The target is a DUF3304 domain-containing protein from Oxalobacteraceae: MKNWNHVTGSEKNGSGLQDRRGMLKFLGLGFLMPLAACNQGEGKPREHIVLNAEMFSYIDRPVFDIFFNGEDLGVMNNYGATGTIVGVRIPFGAQTLSWRLDGPRGMPRNGETVNMKNALVIAPGQIPPHIRYVGIHLYPDDTAEVTFSEGVPERTARGEEILAKRKQVDSK

The starting design is a 66-residue minibinder: MKEIHYLKTRIKEFKDGLIEVNLFVVLRTDDDSYAVHFEEFGDKKDVDVEETIKDYFKKLKKILKE

In silico complex, binder last:
């Protein structure tokens, strides 16, 4: 089986029961594409880098229309993650990131576009060698963060703290 | 009753013959909202885009009946 599918389902109104399956990507063959295959431009500085991405949401509601530098990266559940998104183009310089909020019918801010409040600038010299992944992290205060890693991105310490506080509340 | 209020396909082809076929969905009810993401990634010669999207809609239809 050279192809494989996976489906990210949202969890419903949480109980103490197990979460629905998370998104798992890239078990098996064919996903070892060299992403940093080419530095093109004899004498020309690179204007961008291509990395695999994984997004993480630390927001208590689903998000959609997630646009990173104009590329549609899709949707996430509350506190969710996307798994690996292959081949995301990242221009050097100022980054743009926006997402729209969702929730049950009538919830305030449904449909609202959030533009990342913080500045995020990426320069060529800031990306360590051998990086393969960018982690894109969305926070409830309308800020976002990127991380760079050789392996599959992990949640940030800030994100883990948010999740830990949620679990303490949910244990009631 | 679940309502589809967001549905979008994204198909991405790569120069090396790989393809990524996505369906992004957000469902809404009176007391919940949740996202569903269907994705297939593989060699273009092995991925039938039309059948893949049809399969996504079959799965989505099943979710809507739950």
């Amino acid at each position: 089986m050279k192809n494989w599918n996976h489906v990210t389902g949202s969890e419903k109104n949480g109980s103490g029961l197990q979460d629905r399956r998370g998104m798992l990507k890239f078990l098996g063959l064919g996903f070892l594409m060299p992403l940093a295959a080419c530095n093109q431009g004899e004498g020309k500085p690179r204007e961008h880098i291509v990395l695999n991405a994984e997004m993480f949401s630390y927001i208590d509601r689903p998000v959609f229309d997630i646009f990173f530098n104009g590329e549609d990266l899709g949707v996430m559940n509350n506190y969710g993650a996307t798994g690996t998104i292959v081949g995301v183009r990242i221009p050097f310089g100022a980054q743009t990131l926006s997402w729209r909020l969702d929730g049950p019918r009538g919830m305030p801010r449904n449909g609202e576009t959030v533009n990342m409040k913080n500045a995020l600038v990426i320069a060529p010299g800031q990306i360590p060698p051998h990086i393969r992944y960018v982690g894109i992290h969305l926070y409830p205060d309308d800020t976002a963060e990127v991380t760079f890693s050789e392996g599959v991105p992990e949640r940030t310490a800030r994100g883990e703290e948010i999740l830990a506080k949620r679990k303490q509340v949910d244990s009631k | 009753m679940k309502e589809i209020h967001y549905l979008k396909t994204r198909i991405k082809e790569f120069k090396d013959g790989l393809i990524e076929v996505n369906l992004f969905v957000v469902l809404r009810t009176d007391d919940d909202s949740y996202a569903v993401h269907f994705e297939e990634f593989g060699d273009k010669k092995d991925v039938d885009v039309e059948e893949t999207i049809k399969d996504y809609f079959k799965k989505l239809k099943k979710i809507l009946k739950e």

The binder lays three strands across the target's strands and loops. Target F64, G74 and V75 form a nonpolar centre, covered by binder Y6, F24 and V26. Around it lie the target's acidic E71 and D72, a loop bearing V86, and another running from D102 to R105. Below, residues belong to the binder unless marked as the target's. All structures and binding outcomes here are computed, and none is measured.

## Variant 1

What does D16I+D46K do to the starting design? Predicted binding is greatly reduced. Neither loop aspartate has a stable target contact, yet the variant cannot be placed reliably on the target. The substitutions make the binder more positive, but the contacts do not explain the result.

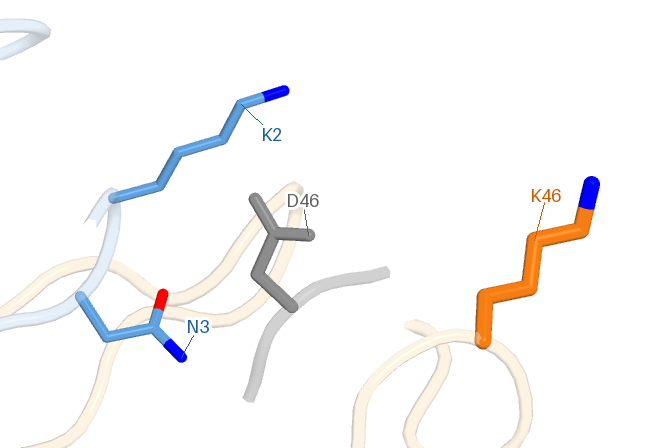
D46K is overlaid on the earlier pose near target K2 and N3, with the old side chain gray, the new one orange and target residues blue. Each close-up shows one of several predicted models, with close polar atoms joined by dashes; the text goes by what most predictions agree on, which may be fewer bonds.

## Variant 2

How does the loop substitution D32N fare? It leaves predicted binding about unchanged. The binder moves, but both aspartate and asparagine only graze target P104, suggesting that this negative charge contributes little. The starting design is kept.

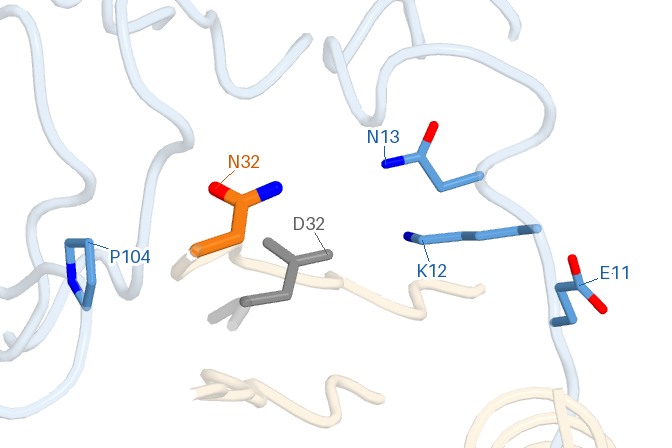
D32N is shown with target E11, K12, N13 and P104.

## Variant 3

What follows from S33K+E39L on strand 3? Predicted binding is sharply reduced, and no reliable bound arrangement emerges. S33 nestles against target P62, G103 and P104 and hydrogen-bonds to target D102, while E39 only brushes target T84. Lysine may be too long for the serine's niche, though either substitution could be responsible.

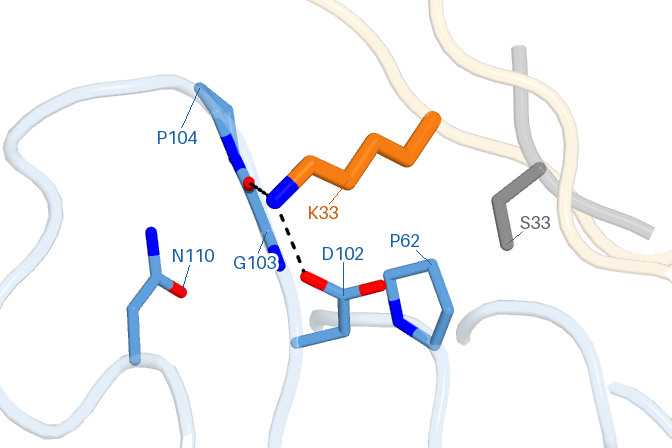
S33K is shown with target P62, D102, G103 and P104.

## Variant 4

What happens with M1A, at the start of the chain? The result is greatly reduced predicted binding. M1 has no lasting target contact in the starting design, so the contacts do not tell us why alanine leaves the binder's placement uncertain.

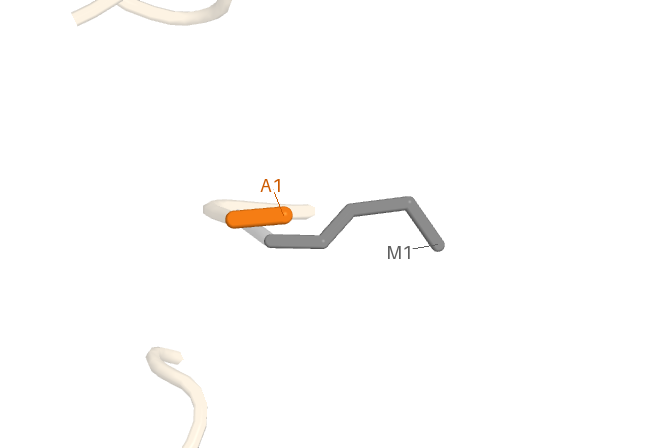
M1A is overlaid on the earlier pose, with no target residue close enough to draw.

## Variant 5

How does L18H+F24Q on strand 2 compare? Predicted binding is strongly reduced. Position 18 makes no stable contact either way. F24 covers target G74 and V75, whereas glutamine keeps only the latter. The binder also moves, losing hydrogen bonds from Y6, R10 and E20 to target D65, D72 and V86, respectively. A flat ring probably suits the surface over glycine better than a polar amide, though F24Q is not tested alone.

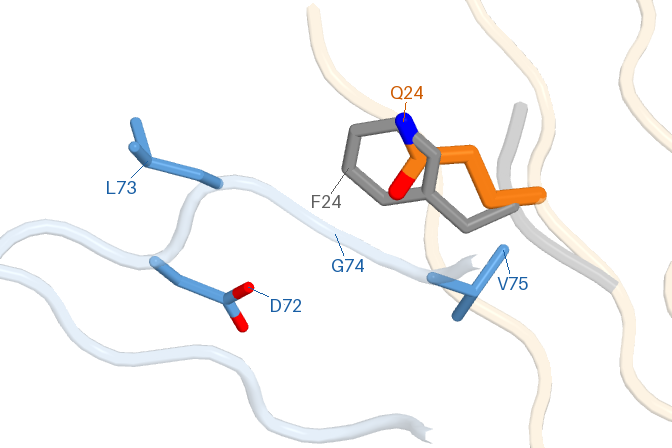
F24Q appears beside target D72, L73, G74 and V75.

## Variant 6

What is the effect of T29P+A35V? Predicted binding is greatly reduced. On strand 3, valine retains alanine's contacts with target V75, M76 and N77. In the loop, P29 loses threonine's backbone hydrogen bond with target R105. As the binder moves, R28 lets go of target G103 and P104, and E20 loses its bond to target V86. Proline's constrained backbone may distort the loop, but valine's bulk could also contribute.

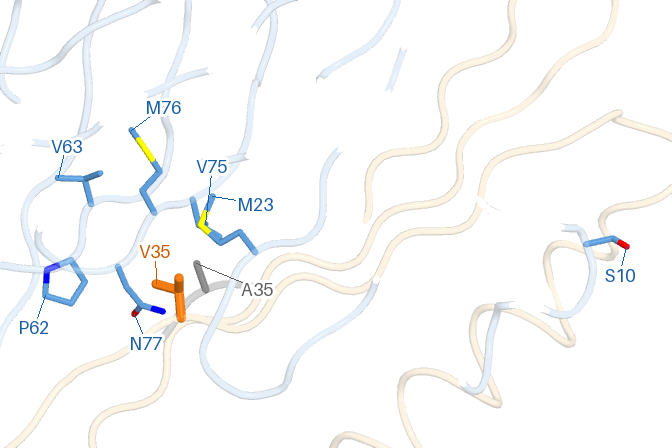
A35V is shown with target P62, V75, M76 and N77.

## Variant 7

Where does K12F+H37Q lead? It gives sharply reduced predicted binding, with no dependable placement. On strand 1, K12 forms a salt bridge with target E71 and hydrogen-bonds to the backbone of target V86 and G87. A phenyl ring can do neither, which is a plausible cause. However, H37 on strand 3 has a backbone hydrogen bond with target T8 that may also be disturbed.

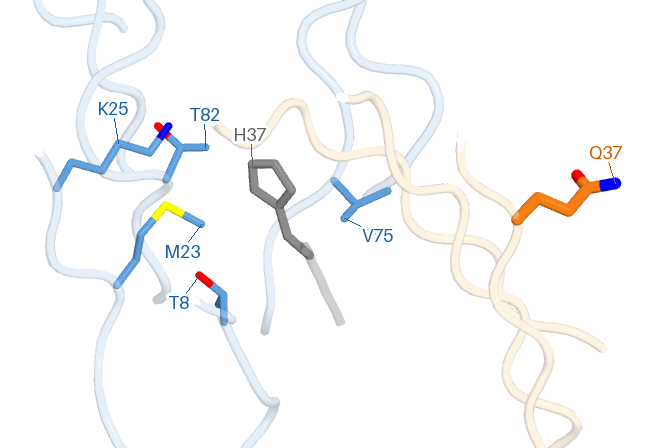
H37Q is overlaid on the earlier pose near target T8, V75 and T82.

## Variant 8

What comes of K8Q+E40A? Predicted binding is much reduced. The salt bridge from K8 on strand 1 to target D72 dwindles to a glancing contact. A40 brushes target N3 and N5, where glutamate has no regular partner, and the repositioned binder loses E20's bond to target V86. The missing charge pair is a likely contributor.

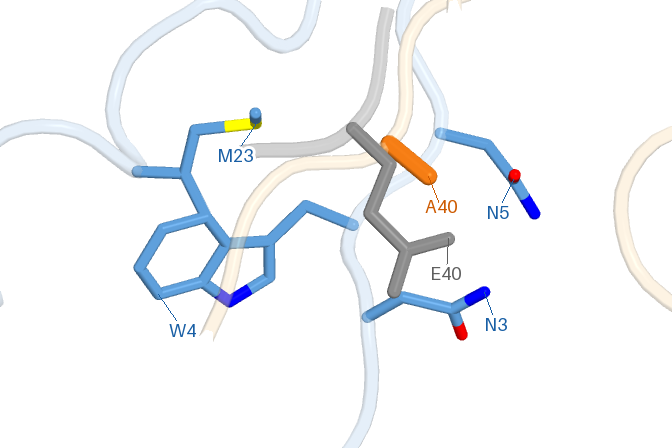
E40A appears with target N3, W4, N5 and M23.

## Variant 9

How does E40M+F41E on strand 3 perform? Predicted binding is reduced. M40 gains packing against target R21, but E41 only skims target V86 and R21 to M23, whereas F41 rests against that valine. E20's backbone bond to target V86 also disappears as the binder moves. A carboxylate probably makes a poor partner for this nonpolar side chain.

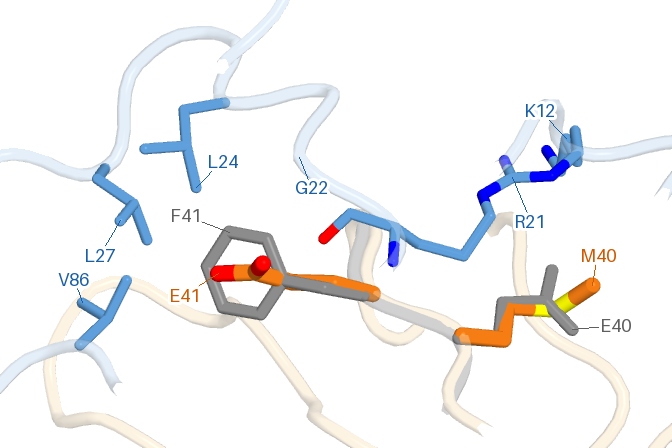
E40M+F41E is shown near target R21, G22 and V86, with the old binder overlaid on the new pose.

## Variant 10

What does S33A do? Predicted binding is essentially unchanged, and the starting design stays. In an altered pose, alanine lies against target W4 and G103, giving up serine's contacts with target P62, P104 and D102. The serine hydrogen bond thus seems dispensable, at least when the replacement is small.

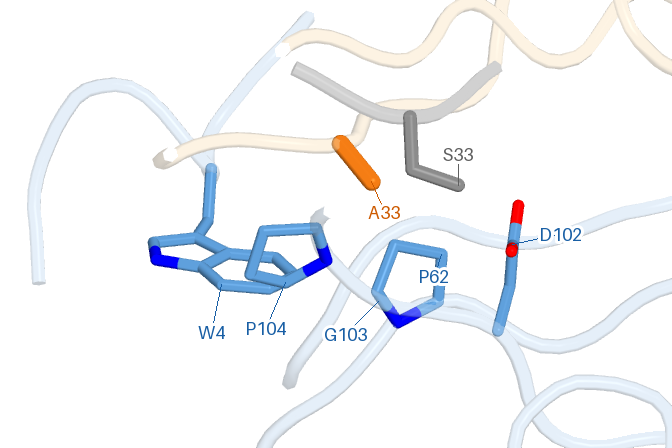
S33A is shown with target W4, P62, D102, G103 and P104.

## Variant 11

How does K8R+Y34S turn out? Predicted binding is greatly reduced, with no trustworthy bound position. Arginine keeps the charge that pairs K8 with target D72 but changes its shape. Serine removes a strand 3 ring that lightly contacts target P62 and N77. These contacts do not single out a cause.

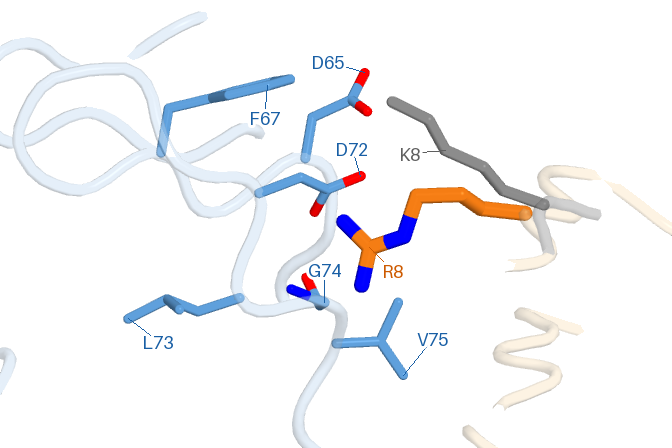
K8R is overlaid on the earlier pose near target D65, F67 and D72.

## Variant 12

What happens with F14M on strand 1? Predicted binding stays roughly unchanged, so F14 is kept. The binder adjusts, and methionine lies against target V86 as phenylalanine does. This contact seems not to require an aromatic ring.

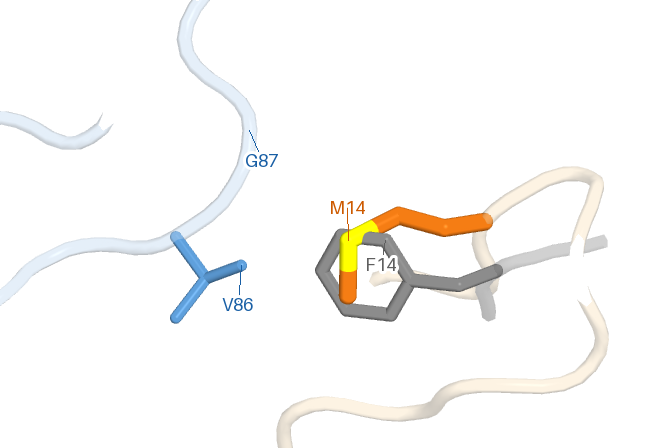
F14M appears beside target V86 and G87.

## Variant 13

What is the effect of V36Y on strand 3? Predicted binding is improved. Valine only grazes target V75, while tyrosine, with the binder repositioned, packs against target V7. The larger side chain probably reaches nonpolar surface that valine cannot. This variant becomes the best design so far.

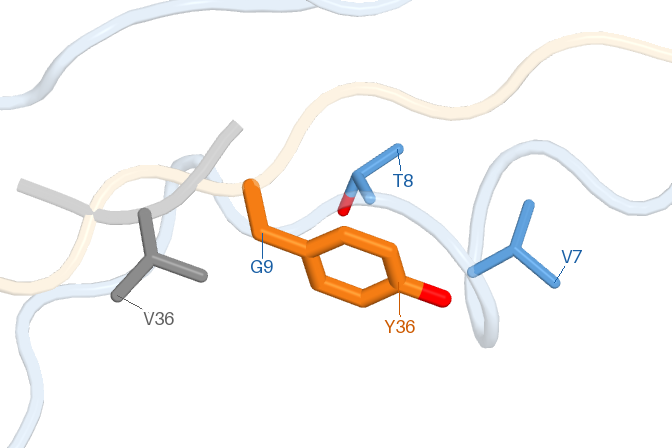
V36Y is shown with target V7, T8 and G9.

## Variant 14

How does E20W+F41V fare on top of V36Y? Predicted binding is strongly reduced. On strand 2, tryptophan trades E20's hydrogen bond to the target V86 backbone for packing against target I85 and V86. V41 loses phenylalanine's contact with target V86 and merely brushes target W4 and L27. The binder moves, losing K12's bond to target V86 and R10's packing against target E71. The new nonpolar contact apparently cannot offset these losses.

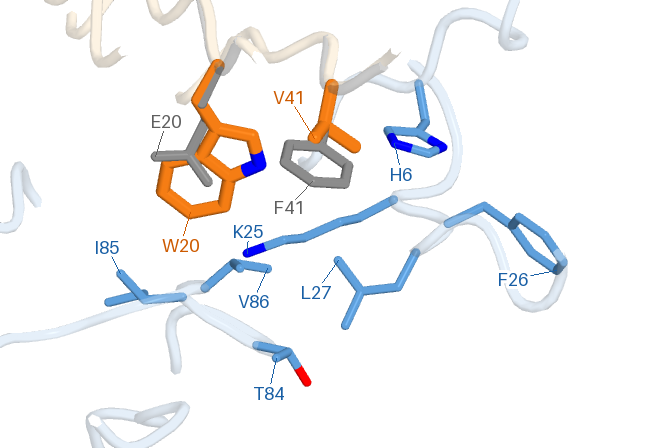
E20W+F41V is shown near target L27, I85 and V86, with the old binder overlaid on the new pose.

## Variant 15

What follows from Y34H+A35L on strand 3? Predicted binding is sharply reduced, and the binder's position becomes uncertain. In the best design so far, Y34 rests against target V7, while A35 fits against target V75, M76 and N77, bonding to the last through its backbone. Leucine may crowd this close approach, and histidine may be a poorer partner for valine.

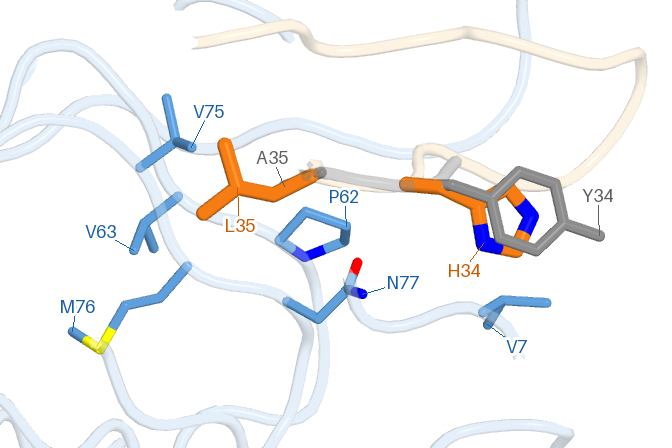
Y34H+A35L is overlaid on the earlier pose near target V7, V75, M76 and N77.

## Variant 16

What does V26L on strand 2 bring? It gives improved predicted binding and joins V36Y in the best design so far. Leucine meets the same target residues as valine, F64, V75 and D102, and may fill the space between them better. As the binder resettles, S33 gains packing against target P104, while H5, Y6 and K8 lose packing against target F64, V75 and D72, respectively.

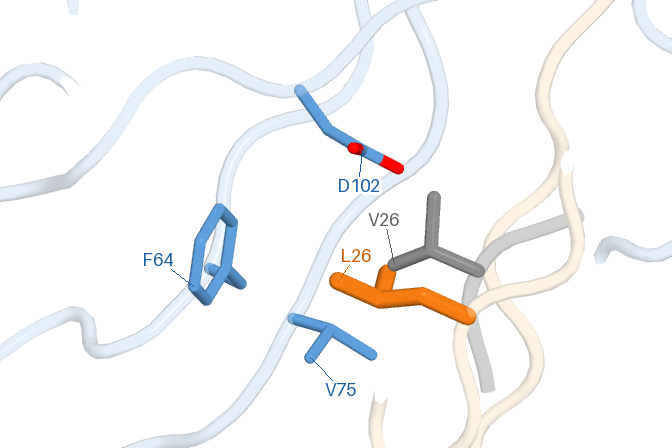
V26L is shown with target F64, V75 and D102.

## Variant 17

How does F41L compare? Predicted binding is about unchanged, and F41 stays. Despite some movement, leucine preserves the packing against target V86 that glutamate and valine lose in the earlier paired substitutions. A nonpolar side chain with enough reach seems sufficient.

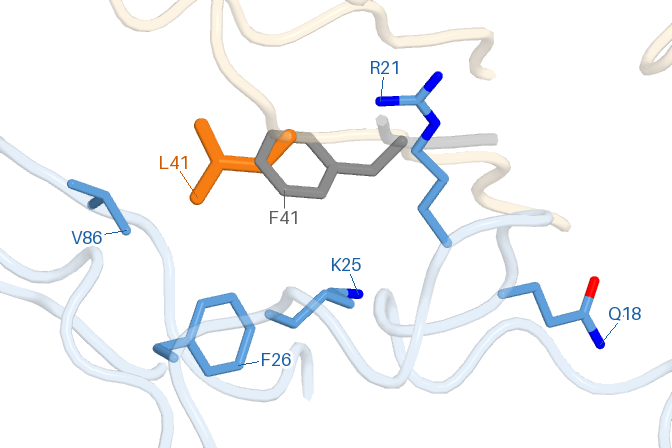
F41L appears with target R21, K25, F26 and V86.

## Variant 18

What comes of E20D? Predicted binding is reduced. Aspartate touches target V86 but lacks glutamate's hydrogen bond to its backbone. In the altered pose, K12's bond to that backbone and R10's packing against target E71 also go. Since the charge is the same, glutamate's extra length probably matters.

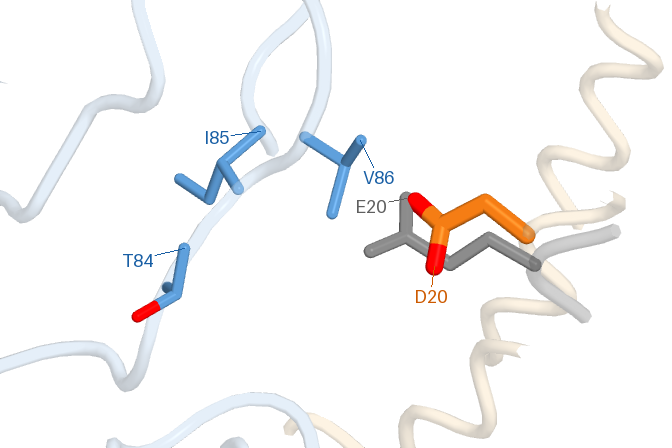
E20D is shown with target T84, I85 and V86.

## Variant 19

How does D32E+H37N perform? Predicted binding is improved, and both substitutions are kept. Loop residue 32 still only grazes target P104. On strand 3, N37 lightly contacts target V7 and T82 as well as target V75, which histidine also brushes. The binder moves, and R10 loses packing against target E71. These contacts do not explain the gain, and neither substitution can be credited alone.

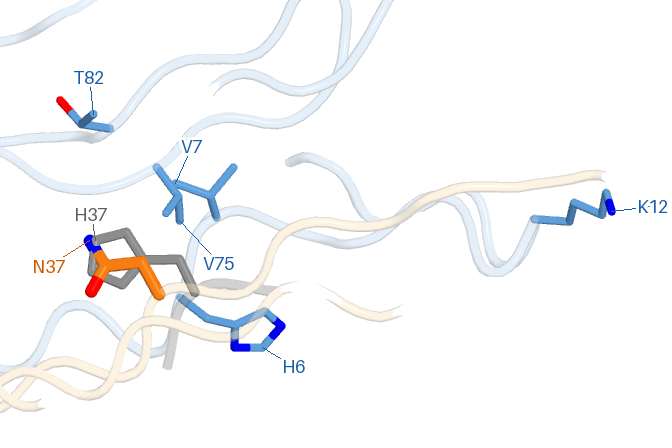
H37N appears with target V7, V75 and T82.

## The resulting design

The best design overall carries V26L+D32E+V36Y+H37N: MKEIHYLKTRIKEFKDGLIEVNLFVLLRTDDESYAYNFEEFGDKKDVDVEETIKDYFKKLKKILKE

Its predicted binding is greatly improved over the start, and its interface is modelled with confidence.

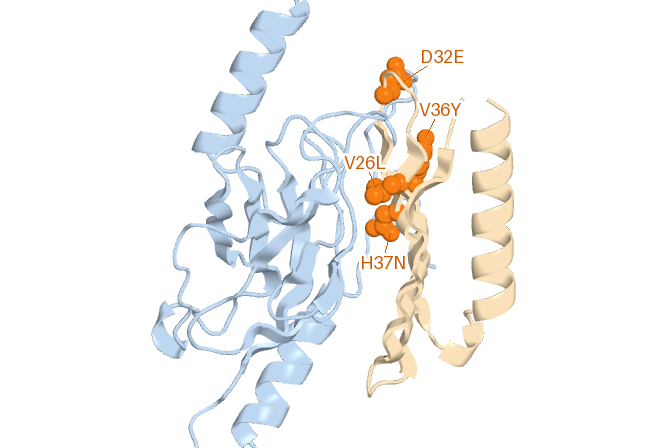
The final complex shows the target in pale blue and the binder in pale orange, with side chains that differ from the start as orange spheres.

## What this target wants

The predictions favor nonpolar cover over target F64, G74 and V75, supplied by aromatic Y6 and F24 and by leucine rather than valine at 26. Tyrosine is preferred to valine at 36. Beside target V86, sizeable nonpolar side chains serve: phenylalanine or methionine at 14, and phenylalanine or leucine at 41. E32 and N37 are favored as a pair.

Polar contacts surround this centre. K8, R10 and K12 offer positive charge to target E71 and D72, and glutamate at 20 reaches the target V86 backbone. H5, R28, T29 and D30 hold the target loop from D102 to R105, and small residues appear to suit 33 and 35.

The predictions argue against shortening E20 and, for unclear reasons, against M1A and D16I+D46K. With less certainty, because the evidence comes from paired substitutions, they also discourage replacing K8, K12 or Y34, putting polar residues at 24 or 41, placing proline at 29, and adding bulk at 33 or 35.